Interviewer: The target is a thioredoxin family protein from Mesonia: MRLVDIKQKIDKGQPLLFYFSGKQCSVCHSLKPKIRAAVTENFPKMEFLEIAAEMHPEIAAHFQVFQVPCLLVFLNQKEYIRKGGNVSVHVFINEVKRLYTLYEQMKSD

The starting nanobody is: QVQLQESGGGLVQAGGSLRLSCAASGYTFSTYSMAWYRQAPGKEREFVALISNGGRTYYADSVKGRFTISRDNAKNTVYLQMNSLKPEDTAVYYCAAFGYGTSSSDAYWGQGTQVTVSS

This is the structural model for those sequences.
């Protein structure tokens, strides 16, 4: 996975969730399955992408991700949500729902 | 703790060159990815260049071909060679170290060095 590949996915305009993780990040490990399950259940058009920050420091640096876990949500080529540290799954999913509903109401060419 | 100190900034005419240095103190410099960021007045901080702990380099599109990042693990120092400078390169330049291997914040930042490019 290269930075150019990430940029191409964003340019397509599809809903994306970037999940930045670390090798020895226990919070990342416990949070990941909860977020993945919630995205699958609530946002069928959203792609979930895990990025191991220590394996892809160039991607983390480009998006200015300085700690893990960090969740970035992209819709229509733009970053709308950025959450780091101790993430409340319920609060996060509700924030995404508001934006995802607006995305589904819009039609792109 | 890792401490970072930038040096080498200054005033330079457009088309000129500067070499920034970032000296790191602390242990295990070689395990960190090192990066340069910059922030111009009234603008958000932006990524400039990164060199991984394995020596791979990455550049923002705006500086690719003009800037070169390098590291000397024996001296715990990272460098940014800036050639063909333009007025839009004017900013405070920050050195950063990233160690994404823990559950806590791993980023360390220098205090910054001013680069001013006059036309």

Designer: The structures here are predicted, and every effect on binding is computed from them rather than measured.

Interviewer: The first round changes the binder's glycine 101, numbered sequentially along the chain, to aspartate. This CDR3 glycine only grazes the target's Gln24. Good idea or bad idea for binding?

Designer: Neither, really. Predicted binding holds steady, and the start remains the best design so far. Asp101 brushes the target's Gln24 and Glu54, probably too lightly for its charge to matter.

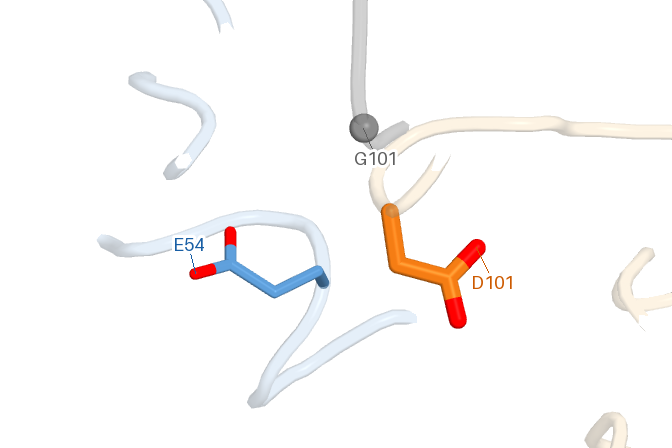
Glycine 101 to aspartate, with the old residue in gray, the new one in orange and the target's Glu54 in blue. In every panel, a dashed line is a polar contact in that particular model; the text follows the consensus of the predictions, so the two can differ.

Interviewer: Tyr100 in CDR3 lies against the target's Ala53, Glu54, Ala60, Val65 and Phe66, and hydrogen-bonds to the Val65 backbone. Would you expect tyrosine 100 to alanine to destabilise the complex?

Designer: Yes, it is predicted to be severely destabilised. No reliable binding arrangement emerges, so the new contacts are unknown. A methyl group presumably cannot cover the largely nonpolar patch that the ring occupies.

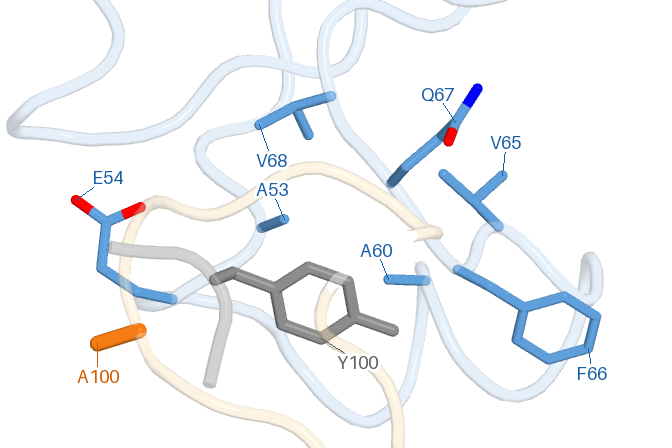
Tyrosine 100 to alanine, laid onto the earlier pose, with target residues including Ala53, Ala60, Val65 and Phe66.

Interviewer: In CDR2, Tyr58 rests against the target's Glu58. Is the tyrosine 58 to isoleucine variant a stronger binder?

Designer: No, it is predicted to be far weaker, and it cannot be placed on the target with confidence. A flat ring may lie along the glutamate in a way that a shorter, branched side chain cannot.

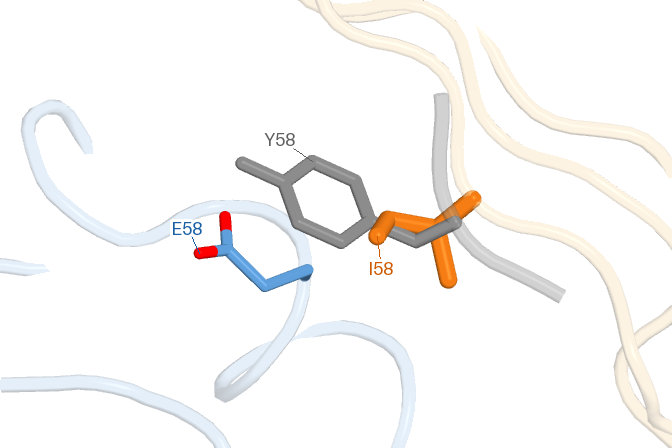
The binder's tyrosine 58 to isoleucine, beside the target's Glu58.

Interviewer: What about alanine 107 to methionine, where CDR3 meets the target's Phe66? Good idea or bad?

Designer: Bad idea; predicted binding drops. Met107 still meets Phe66, and the binder's Phe98 gains contact with the target's Ala61. But in the framework, Tyr37 loses its contact with the target's Gln64, while Arg45 loses a hydrogen bond to that glutamine and its contact with Phe66. The extra bulk seems to unsettle its neighbours.

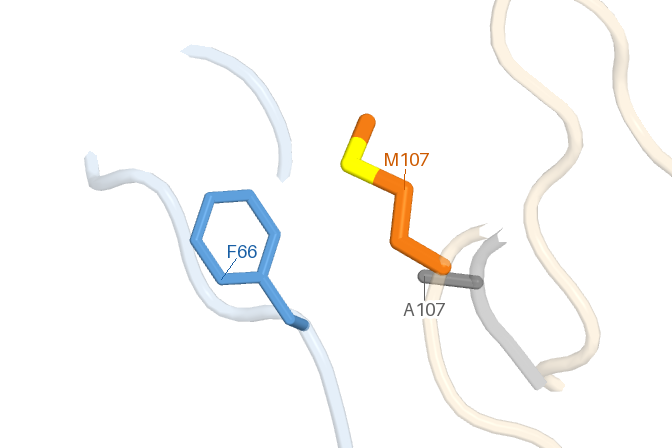
Alanine 107 to methionine, beside the target's Phe66.

Interviewer: Gly54 in CDR2 has no consistent contact with the target. Would glycine 54 to aspartate destabilise the complex?

Designer: No, computed stability stays about the same. The aspartate finds no lasting partner either, so it probably faces solvent.

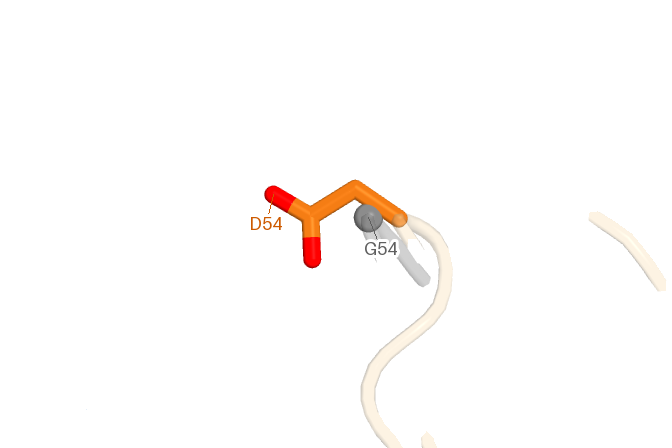
Glycine 54 to aspartate, with no target residue near enough to draw.

Interviewer: Tyrosine 100 to histidine keeps a ring where the tyrosine covers that nonpolar patch and bonds to the target's Val65 backbone. Is this a stronger binder?

Designer: No, the prediction is a far weaker one, with no trustworthy pose to inspect. Histidine is smaller and more polar than tyrosine, which suggests that a ring alone is insufficient and that hydrophobic bulk matters.

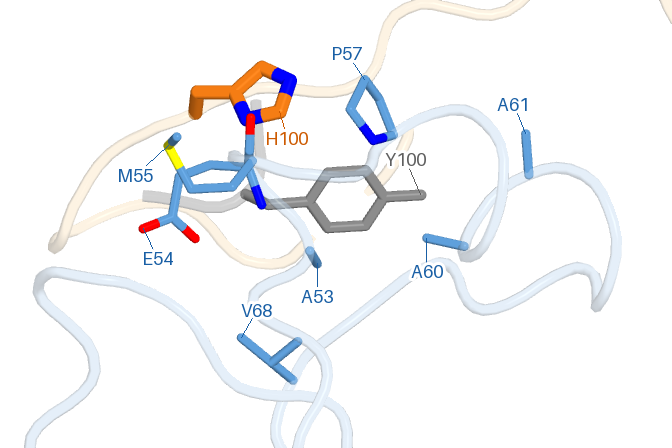
Tyrosine 100 to histidine, laid onto the earlier pose, with target residues including Ala53, Glu54, Pro57 and Ala60.

Interviewer: Back to the light touch on the target's Gln24: is glycine 101 to histidine a good idea or a bad one?

Designer: Neither; modelled binding hardly moves. His101 only skims Gln24 too. The binder's Phe98 picks up the target's Ala61, and Tyr100 the target's Gln67, without evident benefit.

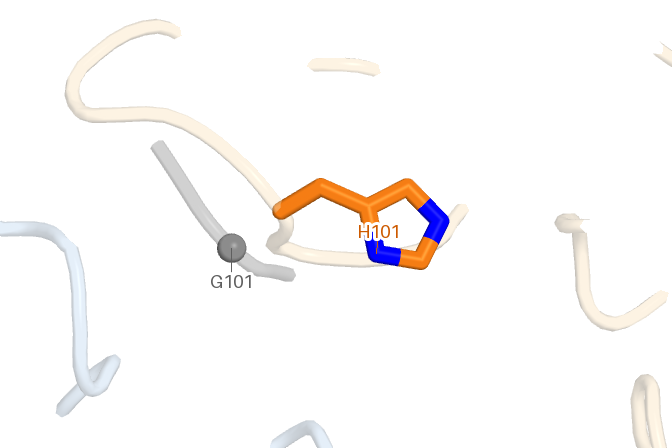
Glycine 101 to histidine, with no target residue within drawing range.

Interviewer: Gly99 in CDR3 makes no lasting contact with the target. Would you expect glycine 99 to arginine to destabilise the complex?

Designer: No, the complex is predicted to be stabilised, and this becomes the best design so far. Arg99 has no regular target partner either. The binder's Phe98 gains the target's Ala61, while framework Arg45 loses the target's Phe66. These contacts don't explain the gain, since both shifts also accompany Met107. Replacing a flexible glycine might steady the loop, but that is conjecture.

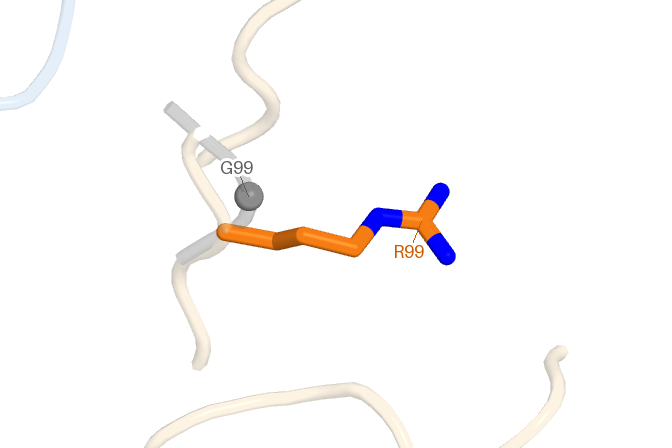
Glycine 99 to arginine, with no target residue close enough to show.

Interviewer: With Arg99 carried forward, Ser105 in CDR3 lightly touches the target's Phe66, Gln67 and Val68. Does serine 105 to leucine make a stronger binder?

Designer: No, it is computed to be weaker than the best design so far. Leu105 merely brushes Phe66 and Gln67 and no longer reaches Val68. It may be adding a greasy side chain with nowhere to bury it.

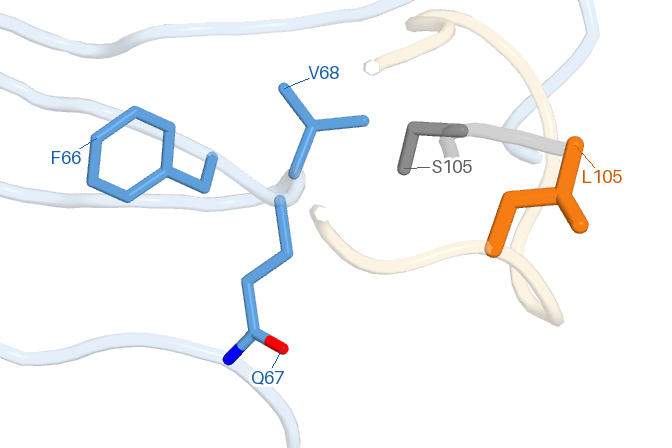
Serine 105 to leucine, with the target's Phe66, Gln67 and Val68.

Interviewer: This round takes threonine 102 to valine, at a CDR3 position that just reaches the target's Gln24. Good idea or bad?

Designer: Neither, as predicted affinity is about level. Val102 has no persistent target contact, and the binder's Phe98 slips off the target's Ala61. The threonine hydroxyl appears to contribute little.

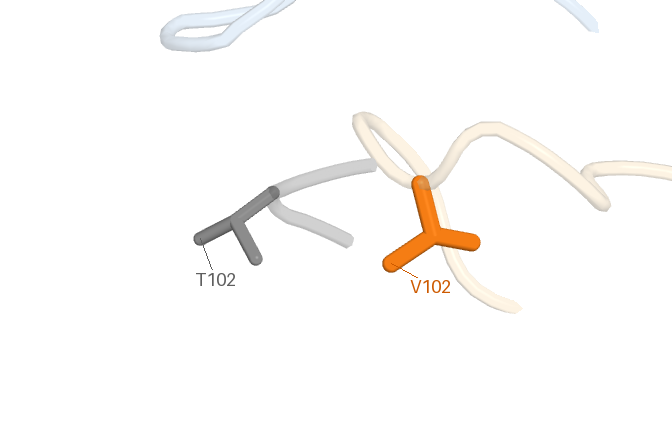
Threonine 102 to valine, with the old binder laid onto the new pose and no target residue near enough to draw.

Interviewer: Tyr100 now contacts the target's Ala53, Glu54, Ala60, Val65, Phe66 and Val68, still bonding to the Val65 backbone. Would tyrosine 100 to tryptophan destabilise the complex?

Designer: No, stability is expected to stay about the same, so tyrosine remains. Trp100 keeps the hydrogen bond and sits against the target's Ala53, Glu54, Pro57 and Ala60. Its large ring plausibly supplies comparable hydrophobic cover over a shifted footprint.

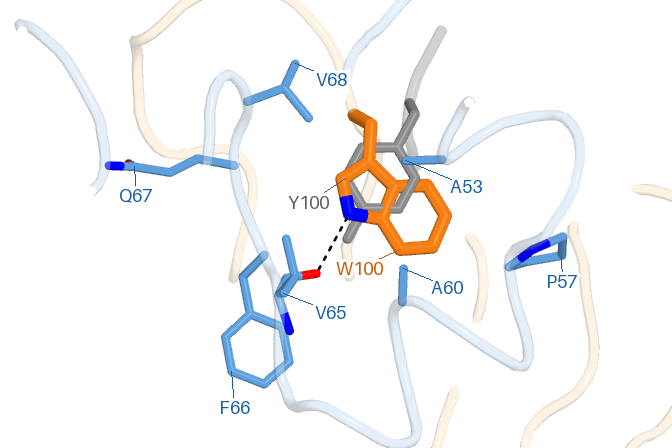
Tyrosine 100 to tryptophan, with target residues including Ala53, Pro57, Ala60 and Val65.

Interviewer: Threonine 102 to asparagine keeps a polar group at that glancing contact with the target's Gln24. Is it a stronger binder?

Designer: No, it is predicted to bind about as well. Asn102 skims the target's Gln24, Cys25 and Ser26, apparently too loosely to help.

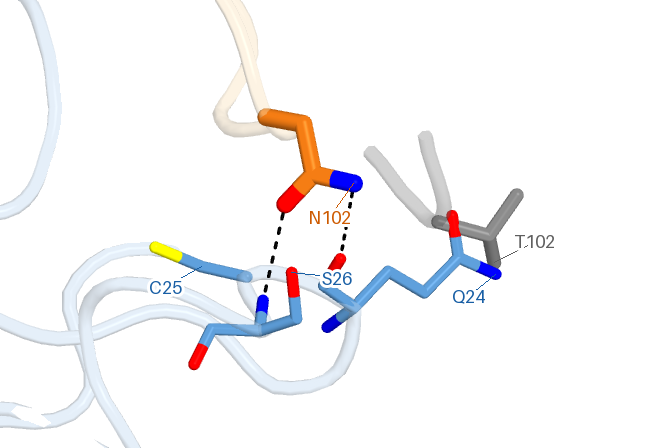
Threonine 102 to asparagine, with the old binder laid onto the new pose, beside the target's Gln24, Cys25 and Ser26.

Interviewer: Tyrosine 100 to methionine removes the ring from the nonpolar patch, where the tyrosine also bonds to the target's Val65. Good idea or bad?

Designer: Neither, really; computed binding holds. Met100 lies against the target's Ala53, Glu54, Pro57 and Ala60 without that hydrogen bond, and the binder's Phe98 loses the target's Ala61. A sizeable, mostly hydrophobic side chain therefore seems more important than the ring or the bond. One caution is that methionine and tryptophan have Arg99 beside them, whereas alanine and histidine have Gly99.

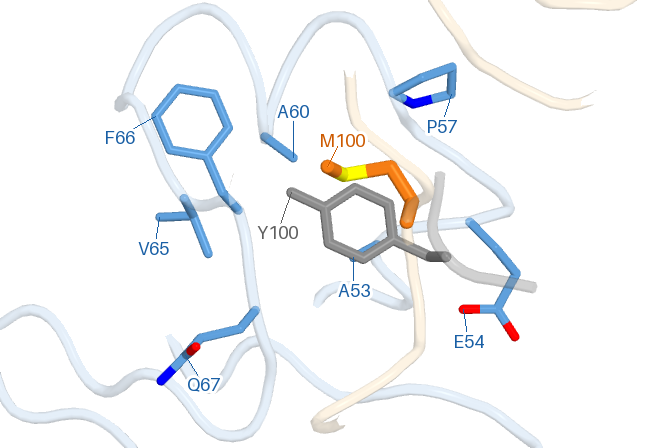
Tyrosine 100 to methionine, with target residues including Ala53, Glu54, Pro57 and Ala60.

Interviewer: Ser103 in CDR3 has no settled contact with the target. Would you expect serine 103 to valine to destabilise the complex?

Designer: No, modelled stability is much the same. Val103 doesn't engage the target either, which probably explains the tolerance. The contact between the binder's Phe98 and the target's Ala61 again disappears at no clear cost.

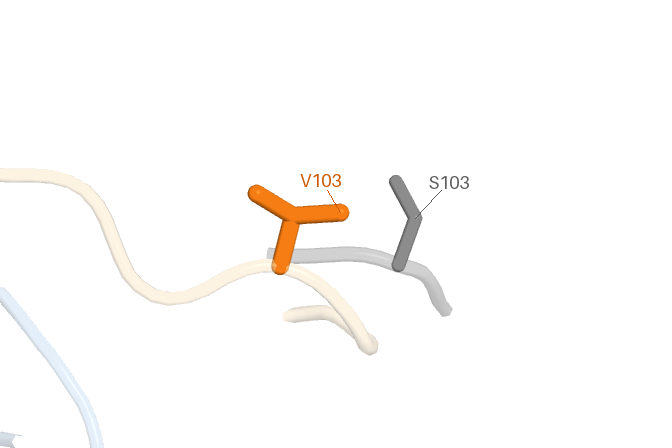
Serine 103 to valine, with the old binder laid onto the new pose and no target residue in drawing range.

Interviewer: Gly101 now grazes the target's Gln24 and Glu54. Is the glycine 101 to glutamate variant stronger?

Designer: No, its predicted binding is similar. Glu101 keeps only a faint contact with Gln24. With aspartate and histidine also tolerated, this position looks peripheral.

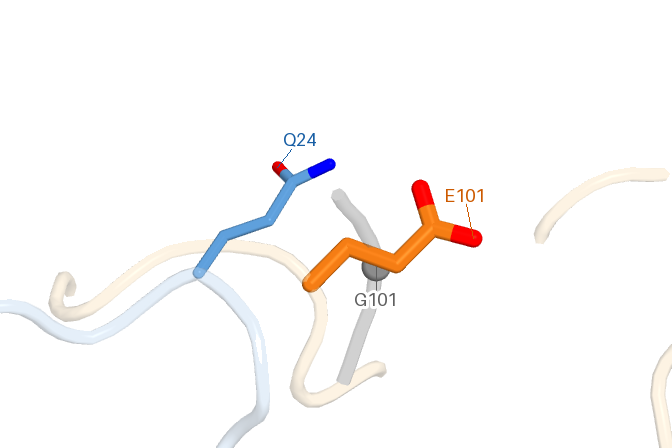
Glycine 101 to glutamate, beside the target's Gln24.

Interviewer: Leu50 in CDR2 presses against the target's Pro57. Leucine 50 to asparagine: good idea or bad?

Designer: Bad idea; expected affinity falls. Asn50 contacts the target's Ala61 instead of Pro57. A polar amide is probably a poor substitute for leucine beside proline's nonpolar ring.

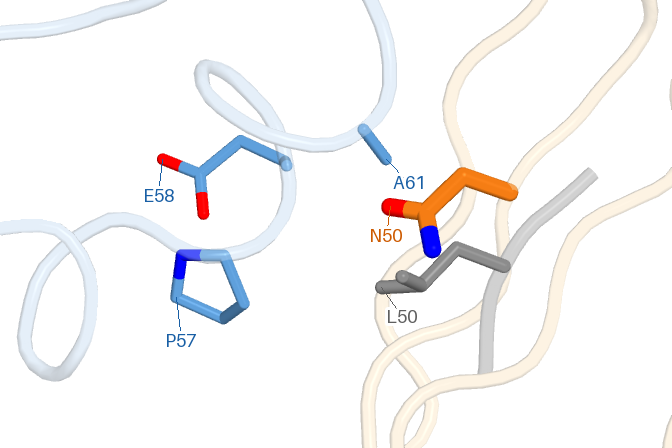
Leucine 50 to asparagine, with the target's Pro57, Glu58 and Ala61.

Interviewer: Leucine 50 to alanine keeps that neighbour of the target's Pro57 nonpolar. Would it destabilise the complex?

Designer: Yes, and the predicted loss is large. Ala50 loses Pro57 and only just reaches the target's Ala61. The position seems to need length as well as hydrophobicity, and alanine likely leaves a gap.

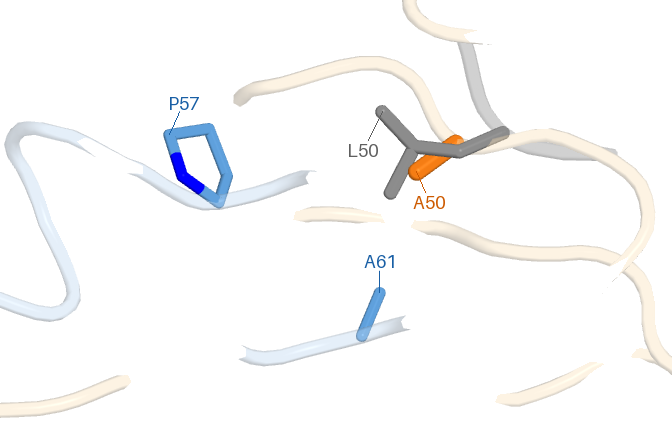
Leucine 50 to alanine, with the target's Pro57 and Ala61.

Interviewer: Phe98 in CDR3 sits against the target's Ala61 and Phe66. Is the phenylalanine 98 to tryptophan variant a stronger binder?

Designer: Yes, it is predicted to be stronger, and becomes the best design so far. Trp98 keeps both partners. The binder's Tyr58 gains the target's Pro57, while Tyr100 gives up the target's Ala60. The broader indole may fill the space more completely and seat the binder a little differently.

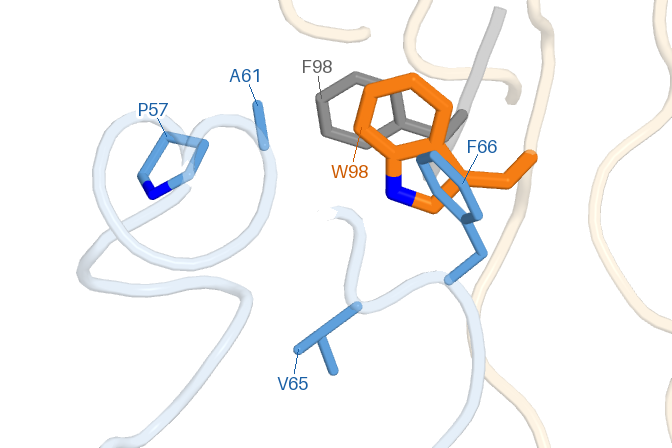
Phenylalanine 98 to tryptophan, with the target's Pro57, Ala61, Val65 and Phe66.

Interviewer: With Trp98 and Arg99 both in place, Leu50 still rests on the target's Pro57. Is leucine 50 to alanine a good or bad idea here?

Designer: Bad idea; predicted binding drops sharply. Ala50 again only brushes the target's Ala61. The binder's Ser52 now meets the target's Pro57, and Ser105 the target's Gln67, but these small polar residues apparently cannot make up for the leucine.

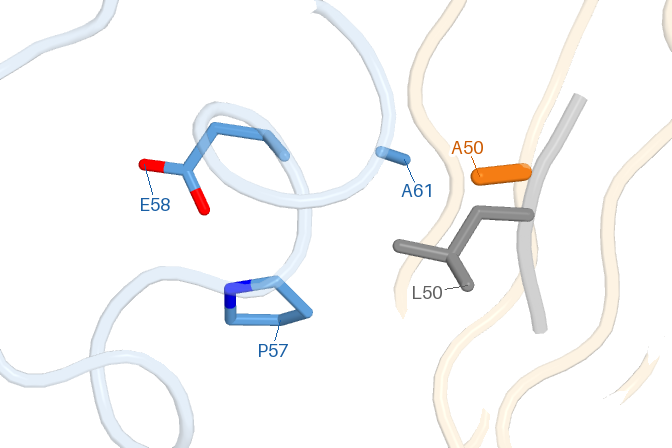
Leucine 50 to alanine, with the target's Pro57, Glu58 and Ala61.

Interviewer: Which design ranks highest overall?

Designer: The one combining glycine 99 to arginine with phenylalanine 98 to tryptophan. It is predicted to bind far better than the start, with a confidently modelled interface. Its sequence is: QVQLQESGGGLVQAGGSLRLSCAASGYTFSTYSMAWYRQAPGKEREFVALISNGGRTYYADSVKGRFTISRDNAKNTVYLQMNSLKPEDTAVYYCAAWRYGTSSSDAYWGQGTQVTVSS

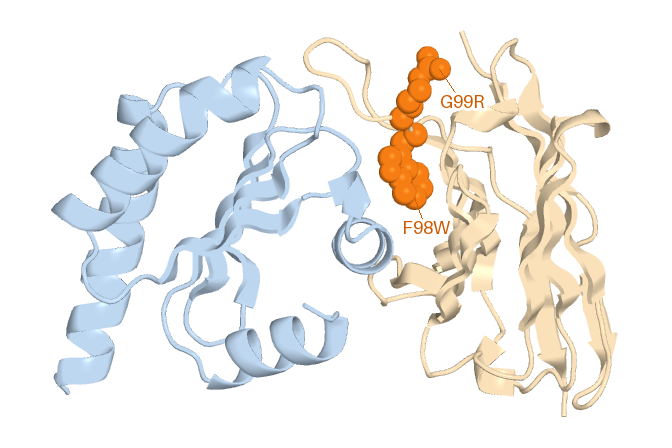
The whole final complex, with the target in pale blue, the binder in pale orange and the side chains that differ from the start as orange spheres.

Interviewer: So what does this target want from a binder?

Designer: The predictions favor well-fitted hydrophobic cover around the target's Pro57, Ala61 and Phe66. On the binder, that means leucine at 50 against the proline, tyrosine at 58 across the proline and the neighbouring glutamate, and tryptophan at 98 against the alanine and phenylalanine. Position 100 suits a large, mostly nonpolar side chain, with tyrosine, tryptophan and methionine comparable. Arginine is favored over glycine at 99, perhaps through loop shape.

The framework shares the modelled interface. Tyr37 hydrogen-bonds to the backbone of the target's Ala61, and Arg45 to the target's Gln64. Phe47 covers the target's Ala61 and His62, and Trp109 its Phe66. None of these framework residues is substituted, so their individual worth is uncertain.

The predictions argue against alanine or histidine at binder position 100, a short or polar residue at 50, isoleucine at 58, and the added bulk of leucine at 105 or methionine at 107. Substitutions at 54 and 101 to 103 make little computed difference, so what they favor most is a close fit at the central contacts.